# Side-chain changes in a nanobody designed against 30S ribosomal protein S15

Target, bacterial 30S ribosomal protein S15: MLPDDLLRRCQDVRRAYRELEIKHHDKEWSIDEDLLALTNDIGNMNRLIMTKQGRYYDETPYTLEHKMAENIWWLIELADRLDIDIQKEMETFLAQKEELLGIKNK

Starting nanobody, numbered sequentially along the chain: EVQLVESGGGLVQAGESLRLSCAASGSIENVDAVGWYRQPPGKQREGVAAISSKDKIWYAESVKGRFAISKANAKNTVYLQMNSLRPEDTAVYYCKVDLGRFSYWGQGTQVTVSS

All structures and binding outcomes here are computational predictions, and none has been checked by experiment.

## Round 1: S52K

The starting nanobody is the first template. S52K replaces its CDR2 residue Ser52, which rests against target Pro61 and hydrogen-bonds to that residue's backbone. Carrying S52K, the binder is predicted to interact far more weakly than the template, which is retained. The variant cannot be placed reliably on the target. Lysine is probably too long for a site where a short hydroxyl side chain meets the target's main chain.

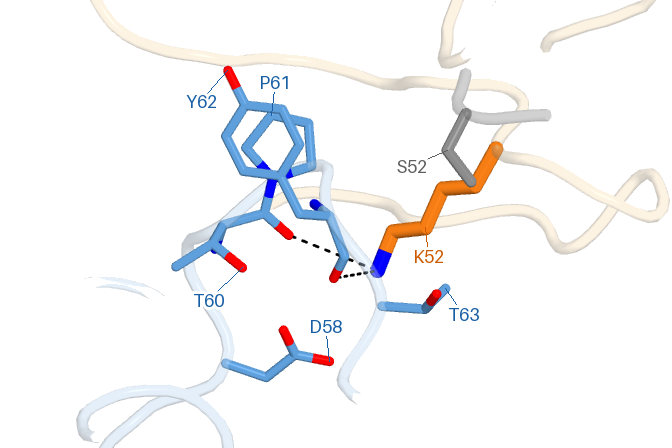
S52K near target Pro61 and Tyr62, with the old side chain in gray, the new one in orange and target residues in blue. The close-ups each come from a single predicted structure, whose polar contacts are dashed; some don't hold up in repeat predictions, and the text doesn't count them.

## Round 2: K54H

K54H changes Lys54, a CDR2 residue lying against target Thr63. The computed verdict is an equivalent binder, so the template stands. His54 keeps the Thr63 contact and also reaches target His66, while binder Trp58 loses its hydrogen bond to the backbone of target Glu59. The gain and the loss may offset each other.

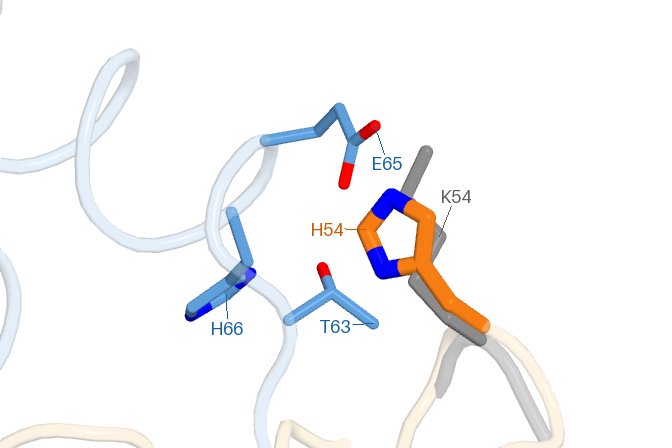
K54H beside target Thr63, Glu65 and His66.

## Round 3: K54R

K54R puts arginine in place of the same lysine next to target Thr63. This variant is predicted to bind better and is kept as the new template. Arg54 touches target Thr63 and His66, and the hydrogen bond from binder Trp58 moves from the backbone of target Glu59 to that of Asp58. Histidine also reaches His66, so that contact alone cannot explain the gain. Arginine's longer reach or the relocated bond may contribute.

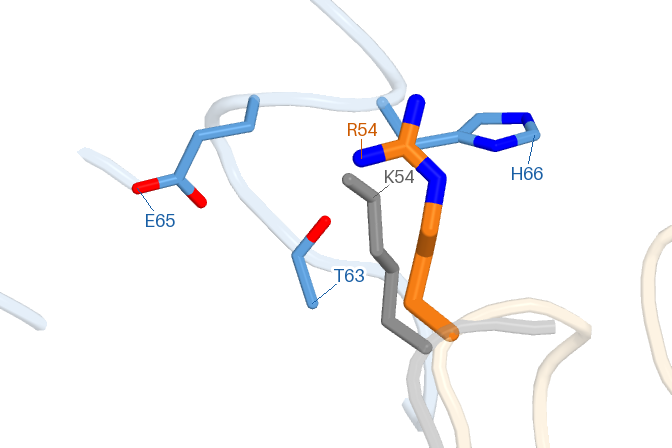
K54R beside target Thr63, Glu65 and His66.

## Round 4: F102I

F102I alters CDR3, where Phe102 lies across target helix residues Leu20, Glu21, His24 and His25. The change makes predicted binding about the same and is not adopted. Ile102 touches only Leu20 and His24, suggesting that a smaller hydrophobic group can do the ring's useful work.

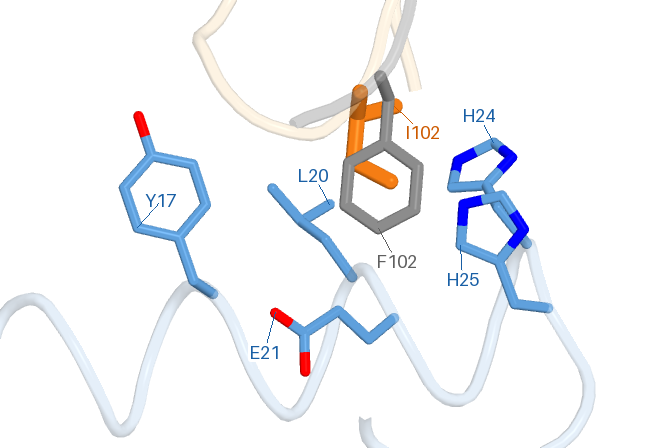
F102I against target Leu20, Glu21, His24 and His25.

## Round 5: K56G, L99M and G100S

K56G in CDR2 accompanies L99M and G100S in CDR3. Lys56 forms a salt bridge with target Asp58, hydrogen-bonds to the Thr60 and Tyr62 backbones, and contacts Pro61 and Thr63. Leu99 bonds through its backbone to target Tyr17, while Gly100 grazes target Tyr17 and Glu70. Predicted binding by the variant trails that of the template, which is retained.

Met99 preserves the backbone bond and Ser100 gains a hydrogen bond to target Glu70, but Gly56 scarcely reaches target Pro61. Losing the lysine's hold on the target loop is the likeliest cause, although this round does not isolate it.

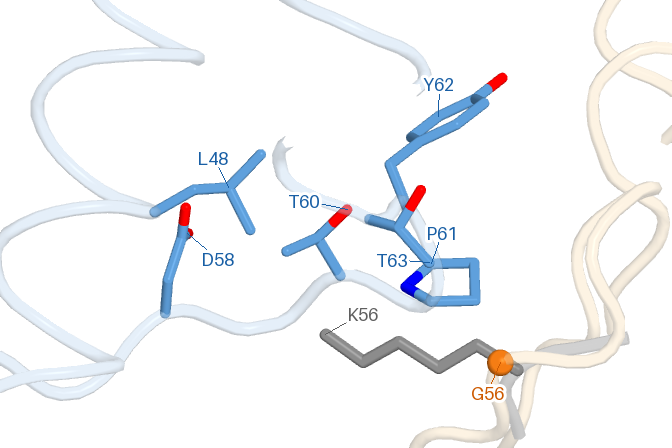
K56G beside target Asp58, Thr60, Pro61, Tyr62 and Thr63.

## Round 6: I51D

I51D introduces a negative charge at CDR2 residue Ile51, which only brushes target Pro61. Against the target, the variant is expected to perform on par with the template and is not carried forward. Asp51 is equally peripheral, which probably explains why such different chemistry has so little effect.

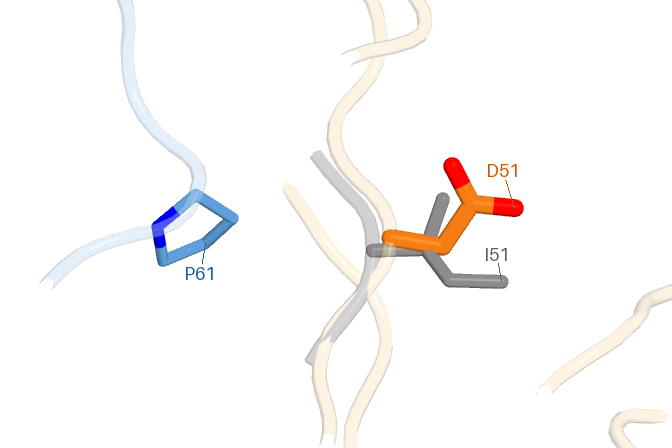
I51D near target Pro61.

## Round 7: G100W, R101K and Y104M

G100W, R101K and Y104M all fall in CDR3. Gly100 makes only glancing contact with target Tyr17 and Glu70. Arg101 lies among target Tyr17, Trp29, Trp73 and Trp74, pairing with Glu21 and Glu77 but approaching the like-charged Arg18. Tyr104 touches and hydrogen-bonds to target His24. With these changes, the binder forms a stronger predicted interaction and becomes the template.

Trp100 settles against target Tyr17, Glu70, Trp73 and Trp74, with hydrogen bonds to Asp41 and Glu70. Lys101 retains the salt bridge to target Glu21, and Met104 has no persistent contact. An indole filling aromatic-lined space left empty by glycine is a plausible explanation, but the credit belongs to the set.

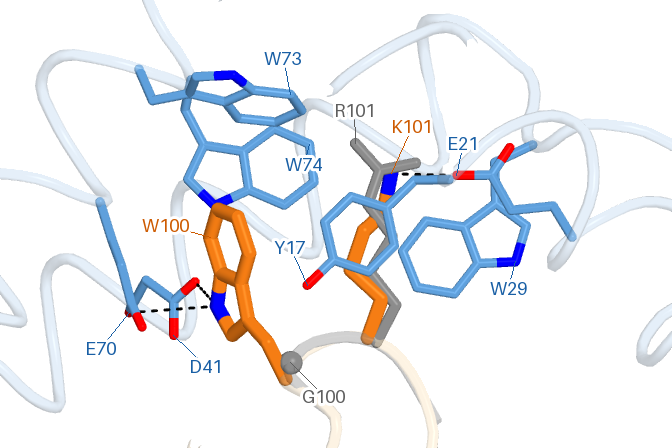
G100W and R101K among target Tyr17, Glu21, Trp29, Asp41, Glu70, Trp73 and Trp74.

## Round 8: I51N, S52V and D98P

I51N and S52V in CDR2 are combined with D98P in CDR3. Ile51 skims target Pro61, Ser52 bonds to the Pro61 backbone and touches target Tyr62, and Asp98 hydrogen-bonds to that tyrosine. The predicted verdict is a severely impaired binder, and the template stays. No dependable bound arrangement emerges. Valine and proline both remove hydrogen-bonding side chains, and proline may also distort CDR3, but their effects cannot be separated.

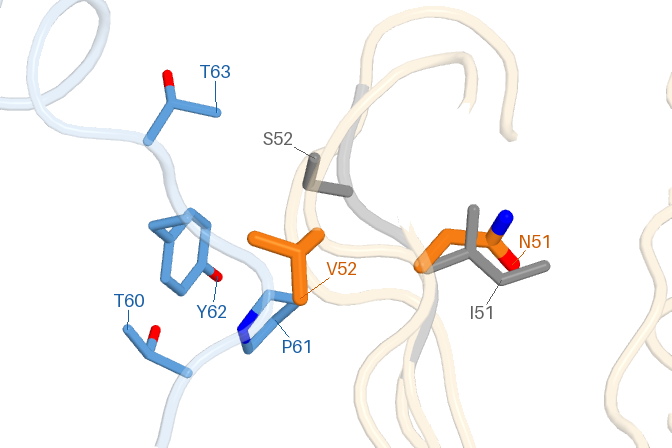
S52V and I51N, laid onto the template's pose, near target Thr60, Pro61, Tyr62 and Thr63.

## Round 9: R54N

R54N shortens CDR2 residue Arg54, which in this template leans on target His66. The variant is predicted to bind worse and is dropped. Asn54 touches and hydrogen-bonds to target Thr63 but no longer reaches His66. The new bond apparently does not compensate for losing a long, positively charged side chain.

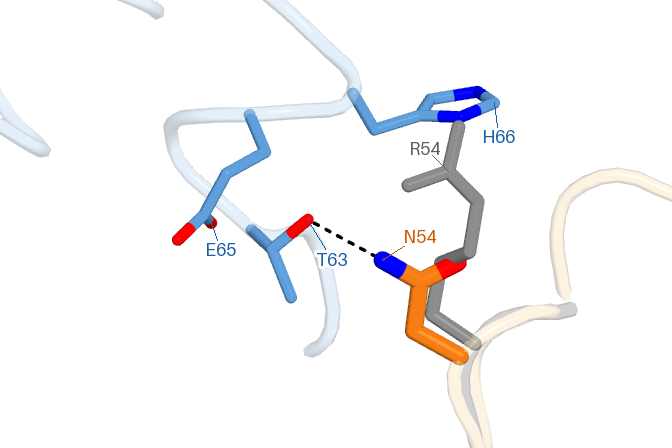
R54N beside target Thr63, Glu65 and His66.

## Round 10: F102I

F102I is now made next to binder Trp100 and Lys101, where Phe102 contacts target Tyr17, Leu20, Glu21, His24 and His25. The change makes predicted binding stronger and enters the template.

Ile102 sits on target Leu20, His24 and His25. Binder Lys101 gains contact with target Glu21 and Trp73, along with a hydrogen bond from its backbone to His25. The smaller side chain may let the remodelled CDR3 seat more closely. Because the same change is neutral in round 4, its value appears to depend on its neighbours.

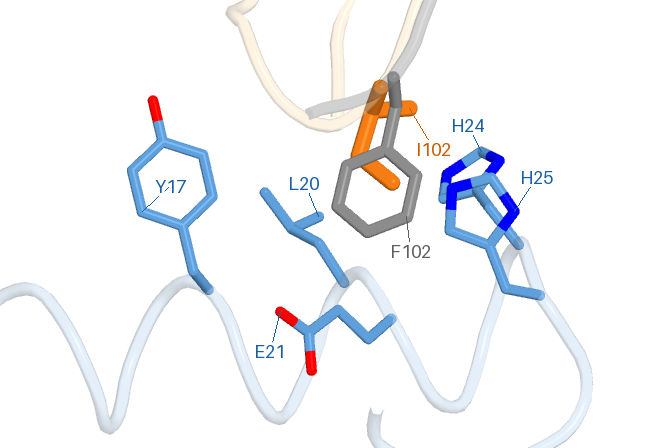
F102I against target Tyr17, Leu20, Glu21, His24 and His25.

## Round 11: S52V, W100D and I102F

S52V, W100D and I102F span CDR2 and CDR3. Ser52 bonds to the backbone of target Pro61, Trp100 occupies the target's aromatic patch, and Ile102 rests on target Leu20, His24 and His25. Modelled binding falls far behind that of the template, which is kept. The variant's position on the target is too uncertain to assign contacts. Aspartate may be repelled by target Asp41 and Glu70, while valine cannot supply serine's hydrogen bond.

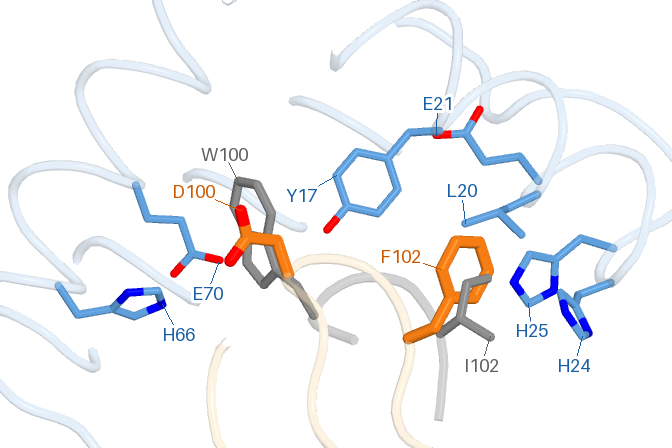
W100D and I102F with target Tyr17, Leu20, His24, His25 and Glu70.

## Round 12: D55G

D55G removes the side chain of Asp55, a CDR2 residue with no lasting target contact. The variant is predicted to perform much like the template and is not adopted. Gly55 also stays clear of the target, so the charge here seems to matter little.

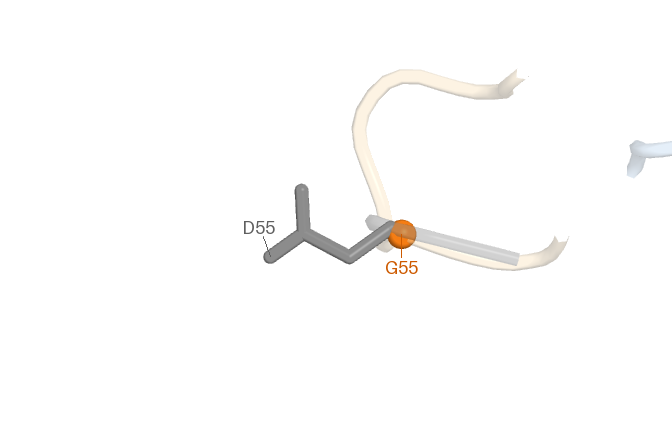
D55G, with no target residue close enough to be drawn.

## Round 13: R54H, W100G and K101R

R54H is combined with the CDR3 reversions W100G and K101R. Arg54 contacts target Thr63 and His66. Trp100 and Lys101 share the target's aromatic patch, the former bonding to target Asp41 and Glu70, the latter to Glu21 and His25. Carrying these changes, the binder has a far weaker computed interaction, and the template is unchanged.

His54 keeps the same partners, and Arg101 keeps the lysine's while adding a salt bridge to target Glu77. Gly100, however, hardly reaches target Tyr17. Binder Asp32 also loses its bond to target His66 and Ser52 its contact with target Tyr62, although Met104 now touches target His24. The missing indole is the most likely cause, though it is not tested alone.

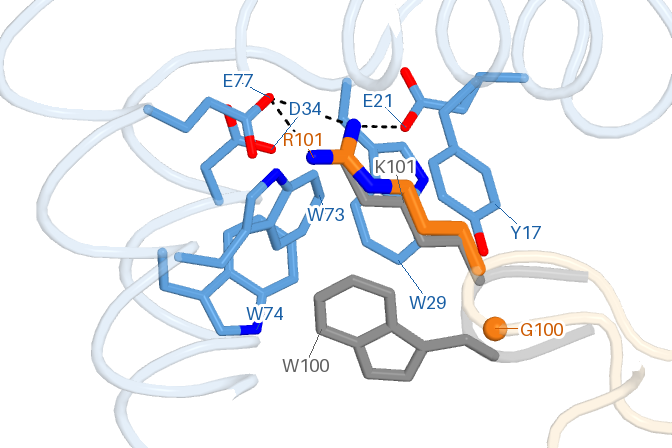
K101R and W100G among target Tyr17, Glu21, Trp29, Trp73, Trp74 and Glu77.

## Round 14: S52T

S52T adds a methyl group to CDR2 residue Ser52, which fits against target Pro61 and Tyr62 and bonds to the Pro61 backbone. The modelled verdict is a greatly impaired binder, so serine stays. Thr52 touches both residues but loses the hydrogen bond, and binder Arg54 loses contact with target Thr63. Branching probably turns the hydroxyl away from its partner, which suggests that geometry matters here as much as the functional group.

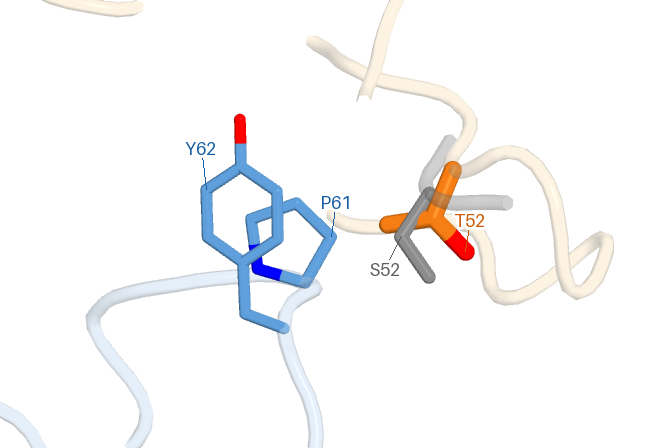
S52T against target Pro61 and Tyr62.

## Round 15: S52G, S53K and L99F

S52G and S53K in CDR2 come with L99F in CDR3. Ser52 bonds to the target's Pro61 backbone, Ser53 brushes target His66, and the Leu99 backbone bonds to target Tyr17. The variant is dropped, with far worse predicted binding.

Lys53 gains contact with target His66 and Phe99 keeps the backbone bond, but Gly52 barely meets target Pro61. Binder Arg54 loses target Thr63 and His66, and Lys56 also loses Thr63. The absent hydroxyl, crowding by Lys53, or both may unseat CDR2.

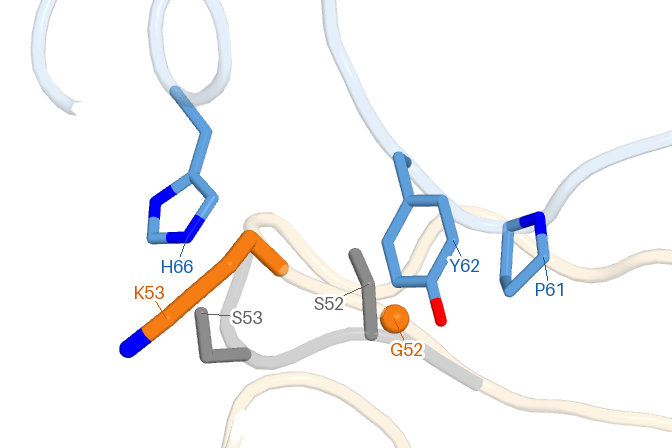
S52G and S53K near target Pro61, Tyr62 and His66.

## Round 16: L99Y

L99Y places an aromatic ring at CDR3 residue Leu99, whose main chain hydrogen-bonds to target Tyr17. The change leaves predicted binding essentially unaltered, and leucine is retained. Tyr99 makes the same bond, and binder Asp32 gains packing against target His66. A contact made through the backbone plausibly tolerates different side chains.

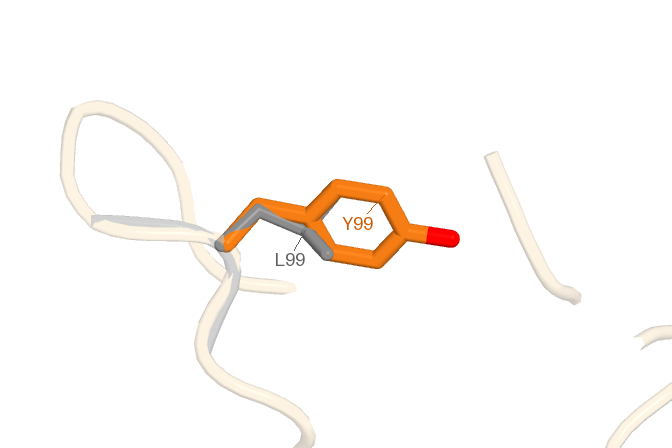
L99Y, with no target residue near enough to be shown.

## Round 17: I51L, L99H and I102V

I51L in CDR2 joins L99H and I102V in CDR3. Ile51 grazes target Pro61, Leu99 makes its backbone bond to target Tyr17, and Ile102 covers target Leu20, His24 and His25. Computed binding trails that of the template, which stays in place.

Leu51 remains peripheral, and His99 adds packing and further hydrogen bonding to target Tyr17. However, Val102 no longer reaches target His25, binder Trp100 loses its bond to target Asp41, and Ser52 loses contact with target Tyr62. Small shifts in both loops may cost more than the histidine adds.

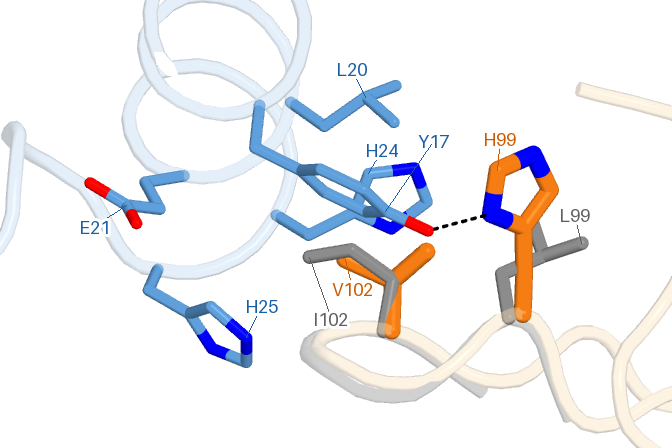
I102V and L99H with target Tyr17, Leu20, His24 and His25.

## Round 18: D32Y, I51F and D98L

D32Y, I51F and D98L affect CDR1, CDR2 and CDR3, respectively. Asp32 hydrogen-bonds to target His66 near the like-charged Glu70, Ile51 skims target Pro61, and Asp98 hydrogen-bonds to target Tyr62. The variant is expected to perform far worse than the template and is discarded. It has no reliably modelled binding position. Lost aspartate hydrogen bonds or added bulk could be responsible, and any relief of charge repulsion appears insufficient.

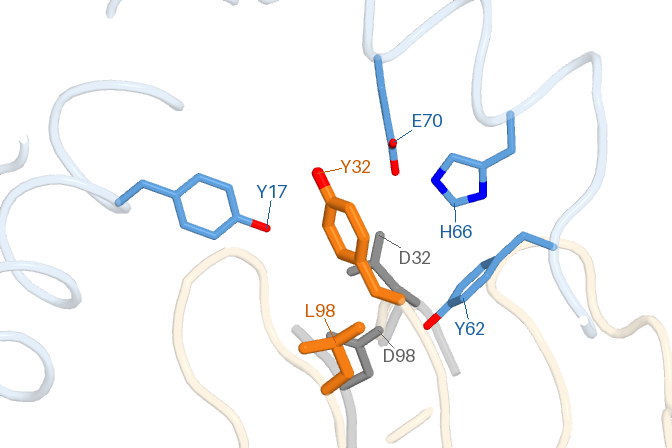
D32Y and D98L, laid onto the template's pose, near target Tyr17, Tyr62, His66 and Glu70.

## Round 19: K56N

K56N replaces CDR2 residue Lys56, which pairs with target Asp58, bonds to the Thr60 and Tyr62 backbones, and lies along Pro61 and Thr63. Carrying K56N, the binder is predicted to interact far more weakly, so lysine is kept. Asn56 touches only Pro61, and binder Arg54 loses target Thr63. A short, neutral amide probably cannot replace an ammonium group that reaches both an acid and backbone carbonyls.

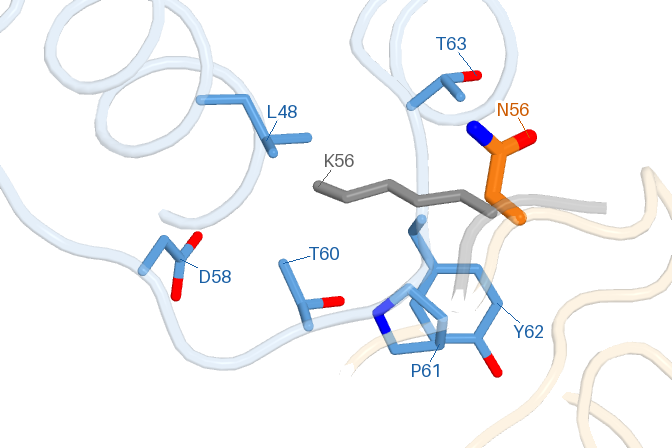
K56N beside target Asp58, Thr60, Pro61, Tyr62 and Thr63.

## Final design

The best design is the template from round 10, carrying K54R, G100W, R101K, F102I and Y104M. Its predicted binding is far better than that of the starting nanobody, and its interface is modelled with moderate confidence.

Final sequence: EVQLVESGGGLVQAGESLRLSCAASGSIENVDAVGWYRQPPGKQREGVAAISSRDKIWYAESVKGRFAISKANAKNTVYLQMNSLRPEDTAVYYCKVDLWKISMWGQGTQVTVSS

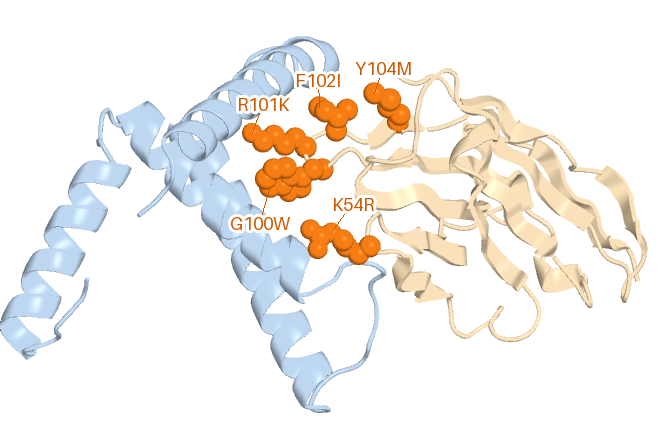
The whole final complex, with the target in pale blue, the binder in pale orange and side chains that differ from the start as orange spheres.

## What the target asks of a binder

At the target loop from Asp58 to Thr63, the predictions favor a small, unbranched hydroxyl at binder position 52 and a long, positive lysine at 56. Arginine is the best residue tried at 54, beside target Thr63 and His66.

On the target helices, they favor binder Trp100 and Lys101 against the aromatic residues and neighbouring acids, although this evidence comes from combined changes. Alongside that pair, isoleucine at 102 suits target Leu20, His24 and His25 better than phenylalanine does.

The predictions argue against enlarging or branching binder Ser52 and against shortening Lys56. Less directly, they discourage glycine or aspartate at 100 and jointly replacing Asp32 and Asp98 with bulkier, uncharged residues. Binder positions 51, 55 and 99 tolerate the single changes tried, without predicted gain.